# An Antibody Fv on an Arginine-Rich Endonuclease Surface

## The target surface

The surface covered by the binder combined a strongly basic stretch near the target's N-terminus, a glycine-containing loop just after it, and a helix offering both greasy and acidic side chains. The target was an endonuclease domain-containing protein from Microbacteriaceae, and the binder was an antibody Fv, made of a VH and a VL chain. Nothing was measured in a laboratory: the structures were computed, and each effect was called from how well a structure prediction model rated the interface.

Target sequence: MVRFRLRRLGIGVRCQVTIGGVGRVDFVIGDCLILEADGGTHDGDGRHRDRVRDATAMALGFVTLRFDTAQILHDWPLVEAAVLAALDRGLHLSV

Starting design: VH: QVQLVQSGAEVKKPGASVKVSCKASGYGSSVYYINWVRQAPGQGLEWMGNIVLSEDDTNYNEKFKNRVTMTRDTSTSTVYMELSSLRSEDTAVYYCARDSRGSFGYWGQGTLVTVSS VL: DIVMTQSPDSLAVSLGERATINCKSSQSLYDSEEKRNWLTWYQQKPGQPPKLLIYWASTRASGVPDRFSGSGSGTDFTLTISSLQAEDVAVYYCQNYDVDASTFGGGTKVEIK

Co-folded model of the target and the binder:
């Protein structure tokens, strides 16, 4: 579970957050850093909807990090490194 | 810059309660747990519990859970620790400390609470 | 609860010599998923809050001089000051970092001989 692993670094994470104009996202860190875990297989339509959703969220001041479930389960160091780098850069903060 | 500023020293009688505040300034601190650690005179460090501003998650050391309450005010970026039924053994400096990457990277200045009859 | 035991309780070392502080945990602090040990070292001078020195057992915090190093894994950990300076006189604490139940060692006082 993403929240469990981030808590072990002392980071609070909100789960299943509804954002107006975007819908419900898997995780939010801070004000505006969205984490999405894509389960299962992706087809072309699924990837297009994700890209539209990510672009919509960006227009509303959010930043999305998107990972598939295999990365979260079997390459957590990559996921963690990306999250920590985003936090170092302040991407979770409203301007 | 991250800064934790605590409320001032307190003198209390046995049986009273004390509530210590810790204001976390510095953009982005709301996602990190804020821990309370106390230190009796001449003694070591004792973890009391933590709380995070960004969500409803509070964790208490079993030793204190019947007497300690930690609360938050997200609008002021402030957390509070209240210790009830005070005894002379509760005389200590109380620190807040912000978490970062599995460590307590930032500490408040400490609040001396003296319990005397 | 994980019990943290430090040794020695106090240590006197000549300026420029090596100081070695040991910390033992009652259970392993190694996390196989993160591939790291949740062991932290702090320095505390009189009248001051603790200061972070080392986290993840061996990673130096920003601004900490190179003479401080952490080593060990599992249940046995060491803080080493390779060449003691006057400003290193302090009490040193190890910590089992756990967001649900952190615990501290009893401290090691380092003095100049």
């Amino acid at each position: 579970m993403v929240r469990f692993r981030l808590r072990r670094l002392g980071i609070g994470v909100r789960c299943q957050v509804t954002i107006g104009g975007v819908g419900r996202v898997d995780f939010v860190i801070g004000d505006c850093l969205i984490l999405e875990a894509d389960g299962g297989t992706h087809d072309g339509d699924g990837r297009h909807r994700d890209r539209v959703r990510d672009a919509t969220a960006m227009a509303l001041g959010f930043v999305t990090l998107r990972f598939d479930t295999a990365q979260i389960l079997h390459d957590w160091p990559l996921v963690e490194a990306a999250v920590l780098a985003a936090l170092d850069r302040g991407l979770h903060l409203s301007v | 810059q991250v800064q934790l500023v605590q409320s001032g020293a307190e003198v209390k009688k046995p049986g009273a309660s004390v509530k210590v505040s810790c204001k976390a300034s510095g953009y982005g601190s709301s996602v990190y747990y804020i821990n309370w650690v106390r230190q009796a005179p001449g003694q070591g460090l004792e973890w009391m519990g933590n709380i995070v501003l960004s969500e409803d998650d509070t964790n208490y050391n079993e030793k204190f859970k019947n007497r300690v309450t930690m609360t938050r005010d997200t609008s002021t970026s402030t957390v509070y620790m209240e210790l009830s039924s005070l005894r002379s053994e509760d005389t200590a400096v109380y620190y807040c400390a912000r978490d970062s990457r599995g460590s307590f990277g930032y500490w408040g200045q400490g609040t001396l609470v003296t319990v005397s009859s | 609860d994980i019990v943290m035991t430090q040794s020695p309780d106090s240590l006197a070392v000549s300026l420029g010599e090596r100081a070695t502080i040991n910390c033992k945990s009652s259970q392993s602090l190694y996390d196989s998923e993160e591939k790291r040990n949740w062991l932290t070292w702090y320095q505390q001078k009189p009248g001051q809050p603790p200061k972070l020195l080392i986290y993840w057992a061996s990673t130096r915090a920003s601004g900490v001089p190179d003479r401080f190093s952490g080593s060990g894994s599992g249940t046995d950990f060491t803080l080493t000051i390779s060449s003691l300076q006057a400003e290193d006189v302090a009490v040193y604490y190890c910590q089992n970092y756990d967001v649900d139940a952190s615990t501290f060692g009893g401290g090691t006082k380092v003095e100049i001989k």

Residues were numbered sequentially along each chain as shown. On the target, Arg3, Arg5, Arg7 and Arg8 supplied the positive charge, and Leu9 to Arg14 formed the neighboring turn. Trp76, Glu80, Leu84, Leu87 and Asp88 lined the helix, with His92 and Leu93 close by. In the starting model, acidic binder residues already faced the arginines: VH Glu55 and Asp57, and VL Asp31 and Asp100. VH Tyr33 lay across target Arg7, Gly10 and Ile11.

## CDR-H1 and CDR-L1

Step 1 was the substitution VH G28N. In the parent sequence, Gly28 in CDR-H1 sat near target His92 and Leu93 but made little real contact. Introducing G28N into the binder was predicted to keep its affinity for the target about the same, so the parent sequence was unchanged. The modelled Asn28 formed a hydrogen bond with target His92, and neighboring VH Tyr27 gained contacts with target Leu87 and Asp88. However, the salt bridge between VL Asp31 and target Arg8 was missing. The new polar contact may simply have been offset by that loss.

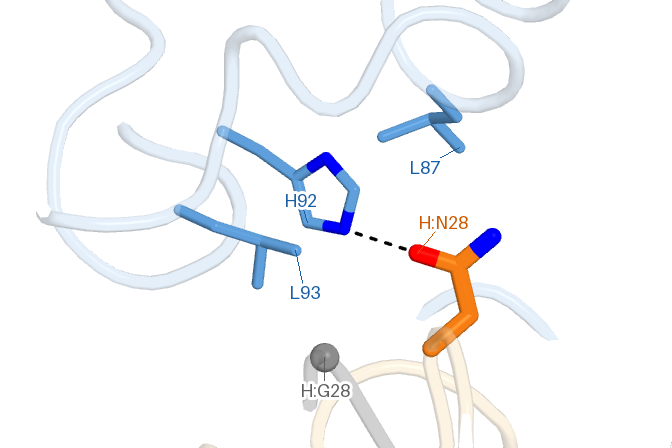
Close-up of VH G28N, with the old side chain in gray, the new one in orange, and target residues Leu87, His92 and Leu93 in blue. Here and below, any dashes link polar atoms that lie close in one sampled model; the text goes by what most predictions agree on, which may be fewer bonds.

Step 2 was VL E33D. Glu33, in CDR-L1, came only marginally within reach of target Arg5. Mutant: VL E33D; predicted classification: affinity-enhancing. It was carried forward as the new parent sequence. Asp33 formed a salt bridge with target Arg5 and rested against it, although the bridge from VL Asp31 to target Arg8 was lost. Both acids carry the same charge, so the likely difference was length: the shorter side chain appeared to suit this spot better.

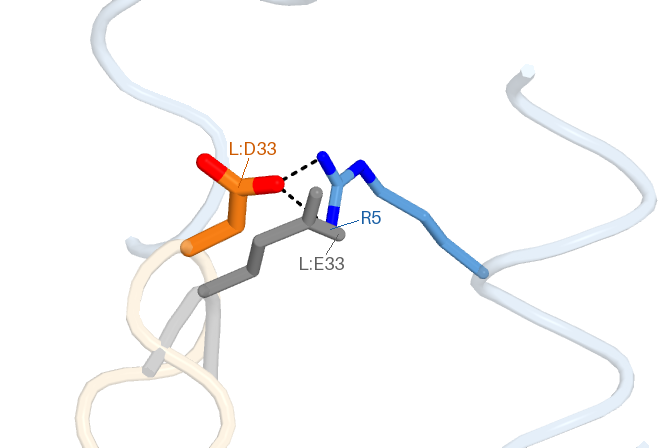
Close-up of VL E33D beside target Arg5.

Step 3 was VL E34F, at the next position in CDR-L1. Glu34 hydrogen-bonded to target Trp76 but also lay near target Glu80, which has the same negative charge. On a quick pass, E34F seemed to help predicted binding, and it joined the parent sequence. Phe34 spread over target Arg5, Arg8, Leu9, Trp76 and Glu80. A backbone hydrogen bond between VH Arg101 and target Leu9 disappeared, yet the prediction still improved. Plausibly, a broad aromatic surface with no charge to clash with Glu80 was worth more than the single hydrogen bond it replaced.

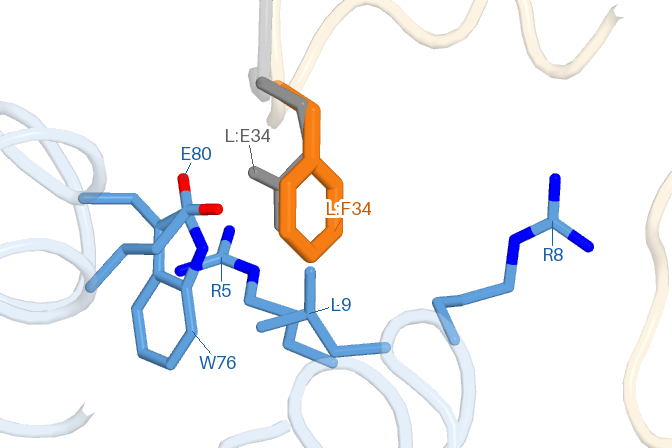
Close-up of VL E34F with target residues Arg5, Arg8, Leu9, Trp76 and Glu80.

## CDR-L3 and CDR-H2

Step 4 was VL V99P. Val99, in CDR-L3, made nonpolar contact with target Arg7. Per the predictions, V99P appeared to be neutral for binding, and the parent sequence stayed as it was. Pro99 touched both target Arg7 and Arg8. Elsewhere, the side chain of VL Tyr97 bonded to the backbone of Arg8, while VH Tyr33 lost its hydrogen bond to Arg7. Valine and proline are both small and nonpolar, which may be why the exchange made little difference.

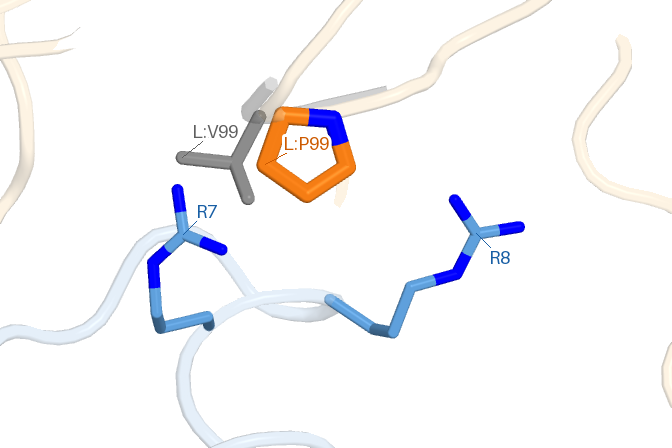
Close-up of VL V99P with target residues Arg7 and Arg8.

Step 5 combined two substitutions, VH D57R and VL Y97D. Asp57, in CDR-H2, formed salt bridges with target Arg3 and Arg7. Tyr97, in CDR-L3, used its backbone to hydrogen-bond to target Arg8 and its side chain to reach the backbone of target Gly10. Introducing the pair into the binder was predicted to lower its affinity for the target by a large margin, and neither change was kept. Arg57 placed a positive charge near target Arg3 and Arg7, while Asp97 kept the bond to Arg8 but lost the one to Gly10. Charge repulsion at position 57 is a likely contributor, but the two changes came together, so their shares cannot be separated.

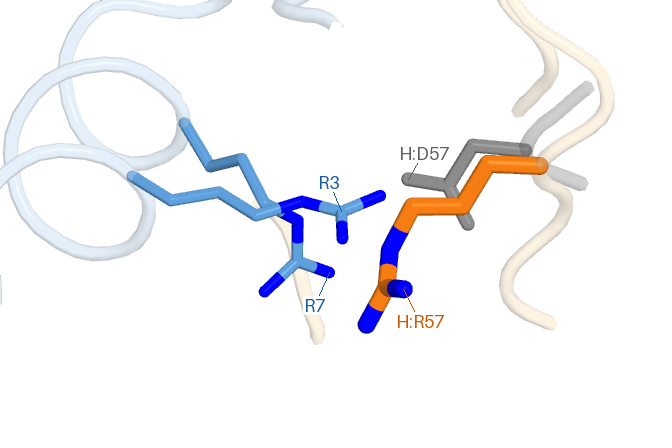
Close-up of VH D57R with target residues Arg3 and Arg7.

## CDR-H1 and CDR-H3

Step 6 was VH Y33K. Tyr33, in CDR-H1, hydrogen-bonded to target Arg7, covered Arg7, Gly10, Ile11 and Gly12, and shared a backbone-to-backbone hydrogen bond with Gly10. Mutant: VH Y33K; predicted classification: strongly affinity-reducing. The parent sequence was retained. Lys33 kept the backbone bond and some contact with Gly10, but its positive charge now sat near that of target Arg7. The salt bridge from VH Glu55 to target Arg3 was also lost. The likely reason is a combination of like charges and a missing aromatic ring.

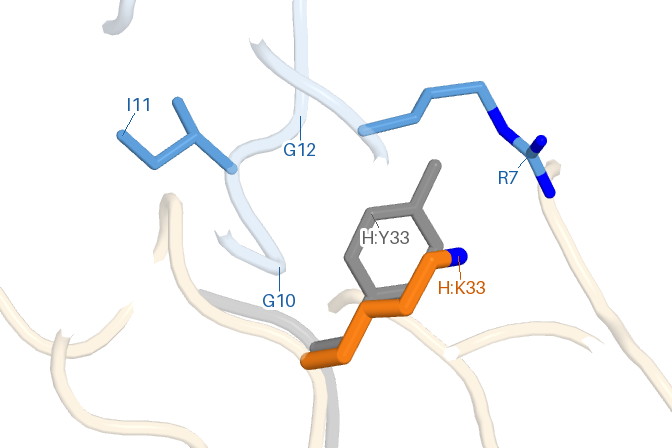
Close-up of VH Y33K with target residues Arg7, Gly10, Ile11 and Gly12.

Step 7 paired VH S30F with VH V31I, both in CDR-H1. Ser30 had no lasting contact with the target. Val31 shared a backbone-to-backbone hydrogen bond with target Gly12 and touched Ile29 and His92. On a quick pass, the pair seemed to help predicted binding, and both substitutions entered the parent sequence. Phe30 now lay against target Gly30 and Leu93, while Ile31 kept the earlier contacts and added Leu87. More nonpolar surface over a partly greasy patch is the probable reason, though the pair was never split, so neither residue can be credited alone.

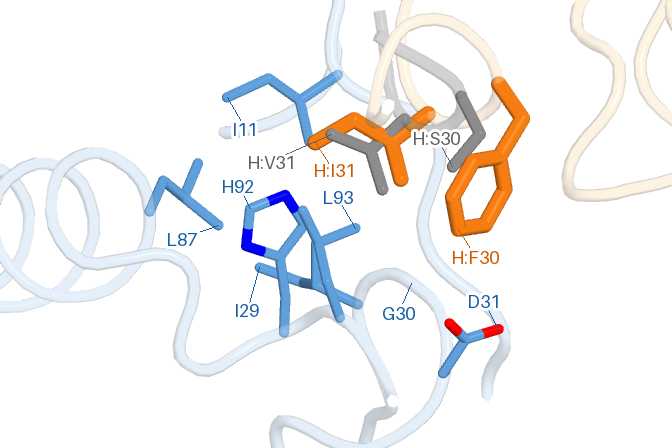
Close-up of VH S30F and V31I with target residues Ile11, Ile29, Gly30, Asp31, Leu87, His92 and Leu93.

Step 8 was VH R101K. Arg101, in CDR-H3, formed a salt bridge with target Asp88, touched Leu84, and shared a backbone-to-backbone hydrogen bond with Leu9. Per the predictions, R101K appeared to be neutral for binding, and the parent sequence did not change. Lys101 had only faint contact with target Leu9 and Asp88, although neighboring VH Gly102 formed a backbone bond with Leu9. That replacement bond may have softened the loss, but the contacts do not fully explain such an even result.

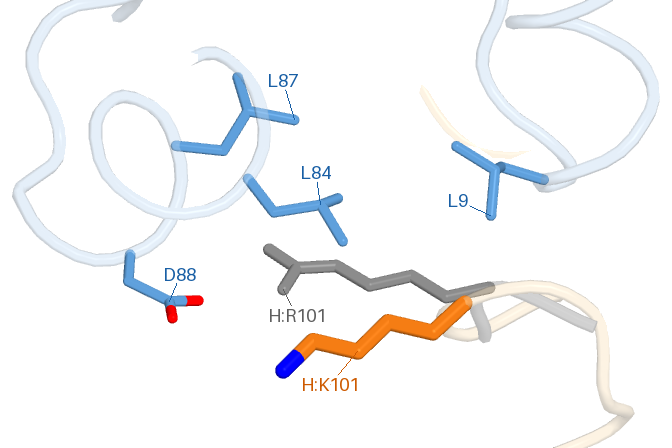
Close-up of VH R101K with target residues Leu9, Leu84, Leu87 and Asp88.

Step 9 returned to CDR-H1 with VH Y33H. Tyr33 still bonded to target Arg7, lay over Arg7, Gly10 and Ile11, and paired with the backbone of Gly10. Introducing Y33H into the binder was predicted to lower its affinity for the target greatly, so tyrosine remained in the parent sequence. His33 held on to Gly10 through both backbone and side chain, but lost Arg7 and Ile11. The salt bridge between VL Asp98 and target Arg8 was also gone. Histidine is aromatic too, so the smaller size of its ring is a reasonable suspect.

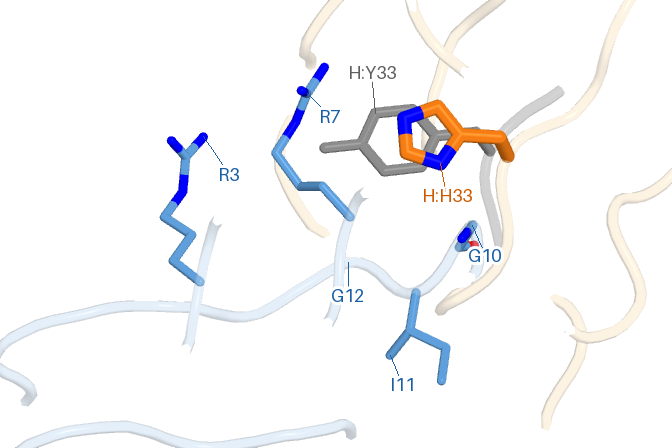
Close-up of VH Y33H with target residues Arg3, Arg7, Gly10, Ile11 and Gly12.

Step 10 was VH Y33S, replacing the same tyrosine and its contacts with target Arg7, Gly10 and Ile11. Mutant: VH Y33S; predicted classification: affinity-reducing. The parent sequence was kept. Only the backbone bond between Ser33 and target Gly10 survived, and VH Glu55 lost its contacts with target Arg3, Gly12 and Val13. Serine is probably too small to cover this area. Why it fared less badly than lysine or histidine is not clear from the contacts.

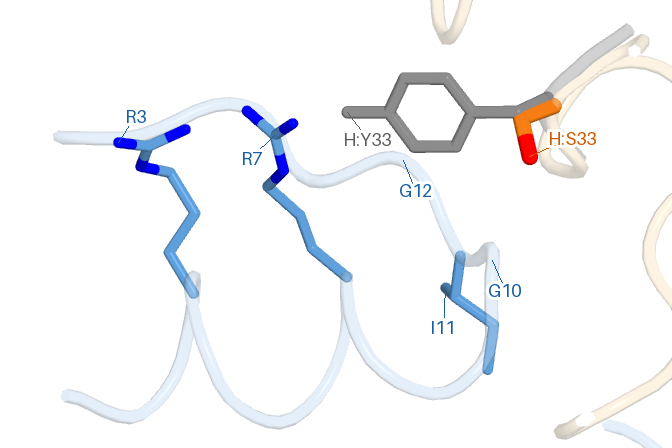
Close-up of VH Y33S with target residues Arg3, Arg7, Gly10, Ile11 and Gly12.

Step 11 was VH Y32D, one position earlier. Tyr32 lay against target Ile11. On a quick pass, Y32D seemed to hurt predicted binding, and the parent sequence stood. Asp32 left Ile11 and only grazed target Gly10, while the salt bridges from VL Asp31 and Asp98 to target Arg8 were absent. A small charged side chain is a poor substitute for an aromatic one beside isoleucine, which may account for the drop.

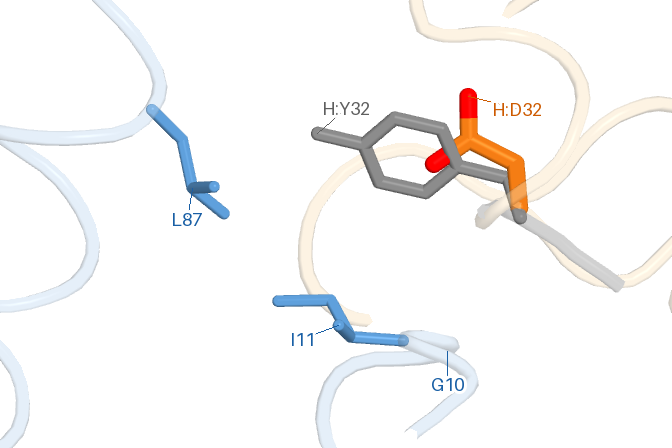
Close-up of VH Y32D with target residues Gly10, Ile11 and Leu87.

## CDR-L1 and CDR-H1 again

Step 12 was VL F34K. Phe34 covered target Arg5, Arg8, Leu9, Trp76 and Glu80. Per the predictions, F34K appeared to compromise binding severely, and phenylalanine stayed in the parent sequence. Lys34 gained a salt bridge with target Glu80 but lost its contact with the other four residues. VL Tyr97 also lost its hydrogen bonds to target Arg8 and Gly10. One good charge pair apparently could not repay the lost aromatic surface, and a positive charge is unlikely to be welcome near Arg5 and Arg8.

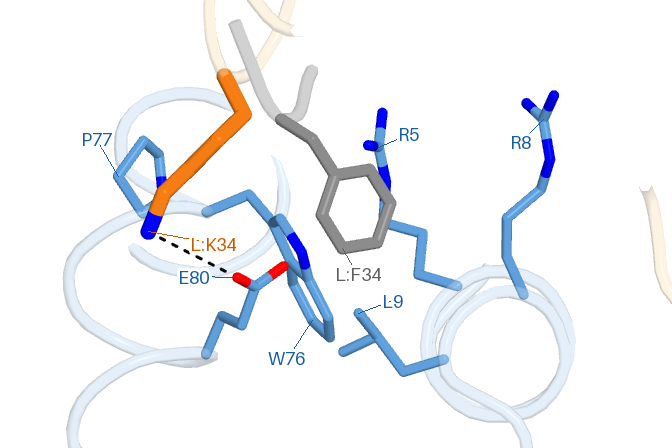
Close-up of VL F34K with target residues Arg5, Arg8, Leu9, Trp76, Pro77 and Glu80.

Step 13 was VH Y33Q, again replacing the tyrosine that bonded to target Arg7 and covered Arg7, Gly10 and Ile11. Introducing Y33Q into the binder was predicted to lower its affinity for the target by a wide margin, and the parent sequence was unchanged. Gln33 kept the hydrogen bond to Arg7 and the backbone bond to Gly10, yet no longer covered Arg7 or Ile11. This suggests that the hydrogen bond alone is not enough without the aromatic surface.

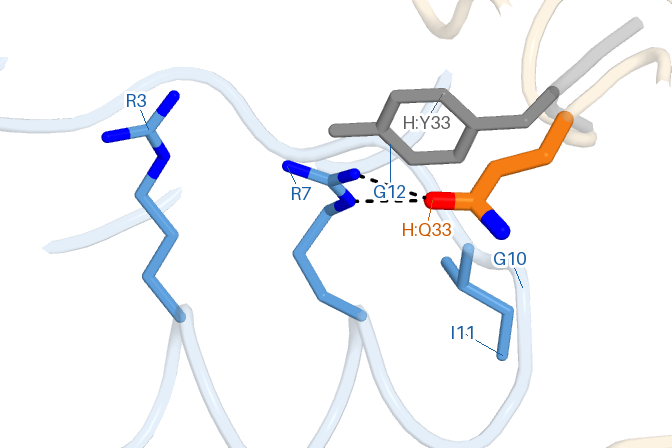
Close-up of VH Y33Q with target residues Arg3, Arg7, Gly10, Ile11 and Gly12.

Step 14 combined VH Y32F with VL R36L. Tyr32 lay against target Ile11, and Arg36, in CDR-L1, formed a salt bridge with target Glu80. Mutants: VH Y32F and VL R36L; predicted classification: affinity-reducing. Neither was carried forward. Phe32 kept its contact with Ile11, whereas Leu36 made no lasting contact with the target. The lost salt bridge is the more obvious suspect, but the substitutions were not tested apart, so the blame remains unassigned.

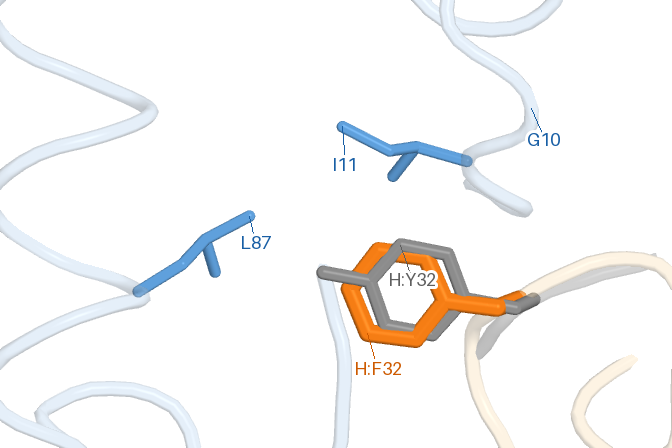
Close-up of VH Y32F with target residues Gly10, Ile11 and Leu87.

Step 15 was VH Y33N, at the position where tyrosine engaged target Arg7, Gly10 and Ile11. On a quick pass, Y33N seemed to hurt predicted binding badly, and the parent sequence was retained. Asn33 had only slight contact with target Gly10. VH Asn59 lost its hydrogen bond to target Arg7, and VL Asp98 lost its salt bridge with Arg8. A short polar side chain probably leaves too much of this surface uncovered.

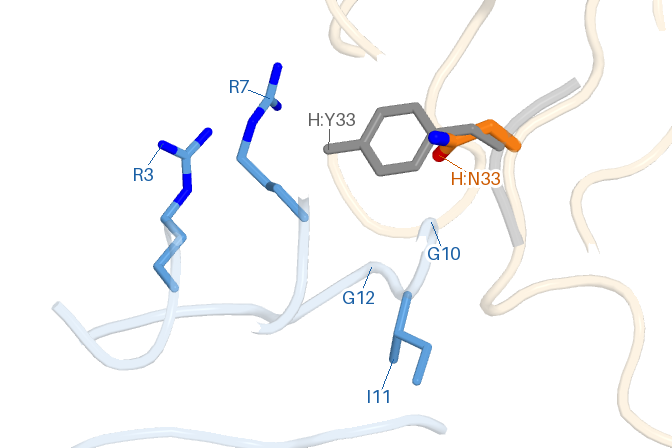
Close-up of VH Y33N with target residues Arg3, Arg7, Gly10, Ile11 and Gly12.

## CDR-L3 and CDR-H3 again

Step 16 was VL D98S. Asp98, in CDR-L3, formed a salt bridge with target Arg8. Per the predictions, D98S appeared to compromise binding, and the parent sequence kept its aspartate. Ser98 still touched Arg8 but, being uncharged, could not form a salt bridge. That loss is the likeliest reason.

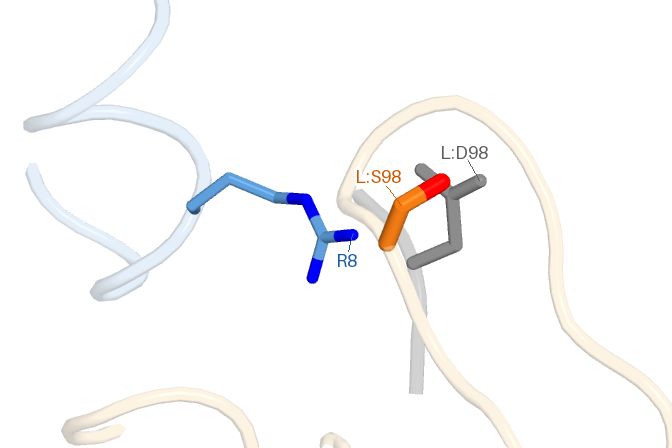
Close-up of VL D98S beside target Arg8.

Step 17 was VH D99R. Asp99, in CDR-H3, rested against target Gly10. Introducing D99R into the binder was predicted to lower its affinity for the target, and the substitution was not adopted. Arg99 actually gained contacts, with its side chain hydrogen-bonding to the backbone of target Arg8 and touching Leu9 and Gly10. Meanwhile, VH Arg101 lost its backbone bond to Leu9, and VL Trp38 lost contact with the same leucine. Adding positive charge to an already basic region may have outweighed the gains.

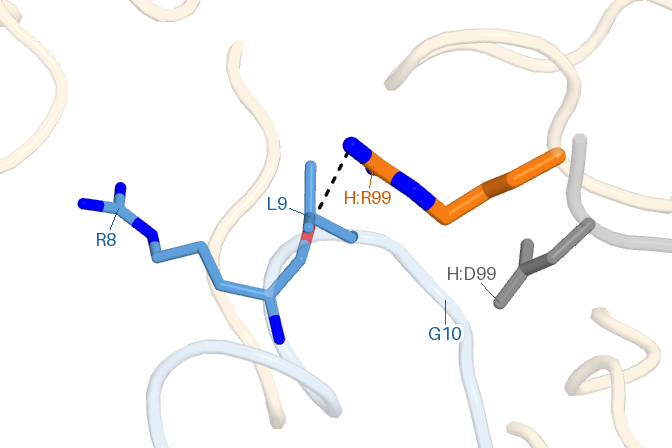
Close-up of VH D99R with target residues Arg8, Leu9 and Gly10.

## What this surface asks of a binder

The best design was the parent sequence left by step 7, carrying VL E33D and E34F with VH S30F and V31I. It was predicted to be far better than the starting design.

Final design: VH: QVQLVQSGAEVKKPGASVKVSCKASGYGSFIYYINWVRQAPGQGLEWMGNIVLSEDDTNYNEKFKNRVTMTRDTSTSTVYMELSSLRSEDTAVYYCARDSRGSFGYWGQGTLVTVSS VL: DIVMTQSPDSLAVSLGERATINCKSSQSLYDSDFKRNWLTWYQQKPGQPPKLLIYWASTRASGVPDRFSGSGSGTDFTLTISSLQAEDVAVYYCQNYDVDASTFGGGTKVEIK

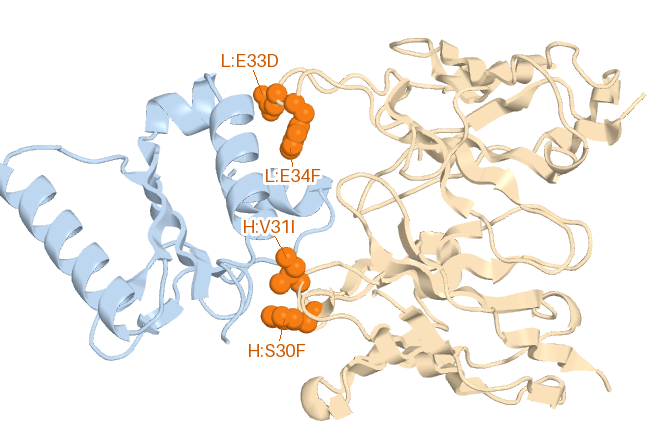
The whole final complex, with the target in pale blue, the binder in pale orange, and the side chains that differ from the start as orange spheres.

The predictions favored a large aromatic residue at two central positions. At VH 33, tyrosine outranked lysine, histidine, serine, glutamine and asparagine, which suggests that ring size and contact with target Arg7 and Ile11 mattered together. At VL 34, phenylalanine outranked both glutamate and lysine, so broad uncharged cover was favored over either charge. VH 32 also favored tyrosine over aspartate; phenylalanine there remained unresolved because it came with VL R36L.

Around the target's arginines, the predictions favored acids: a short one at VL 33, and aspartate at VL 98 and VH 99. VH Asp57 fits the same pattern, though its replacement was tested only alongside VL Y97D. Near target Leu87 and Leu93, larger nonpolar residues at VH 30 and 31 were favored as a pair.

Other positions looked more tolerant, with VH G28N, VL V99P and VH R101K all predicted to be neutral. The main thing to avoid was added positive charge facing the arginines. A basic residue made more sense opposite target Glu80 or Asp88, but the salt bridge from F34K showed that such a pairing did not make up for lost aromatic cover.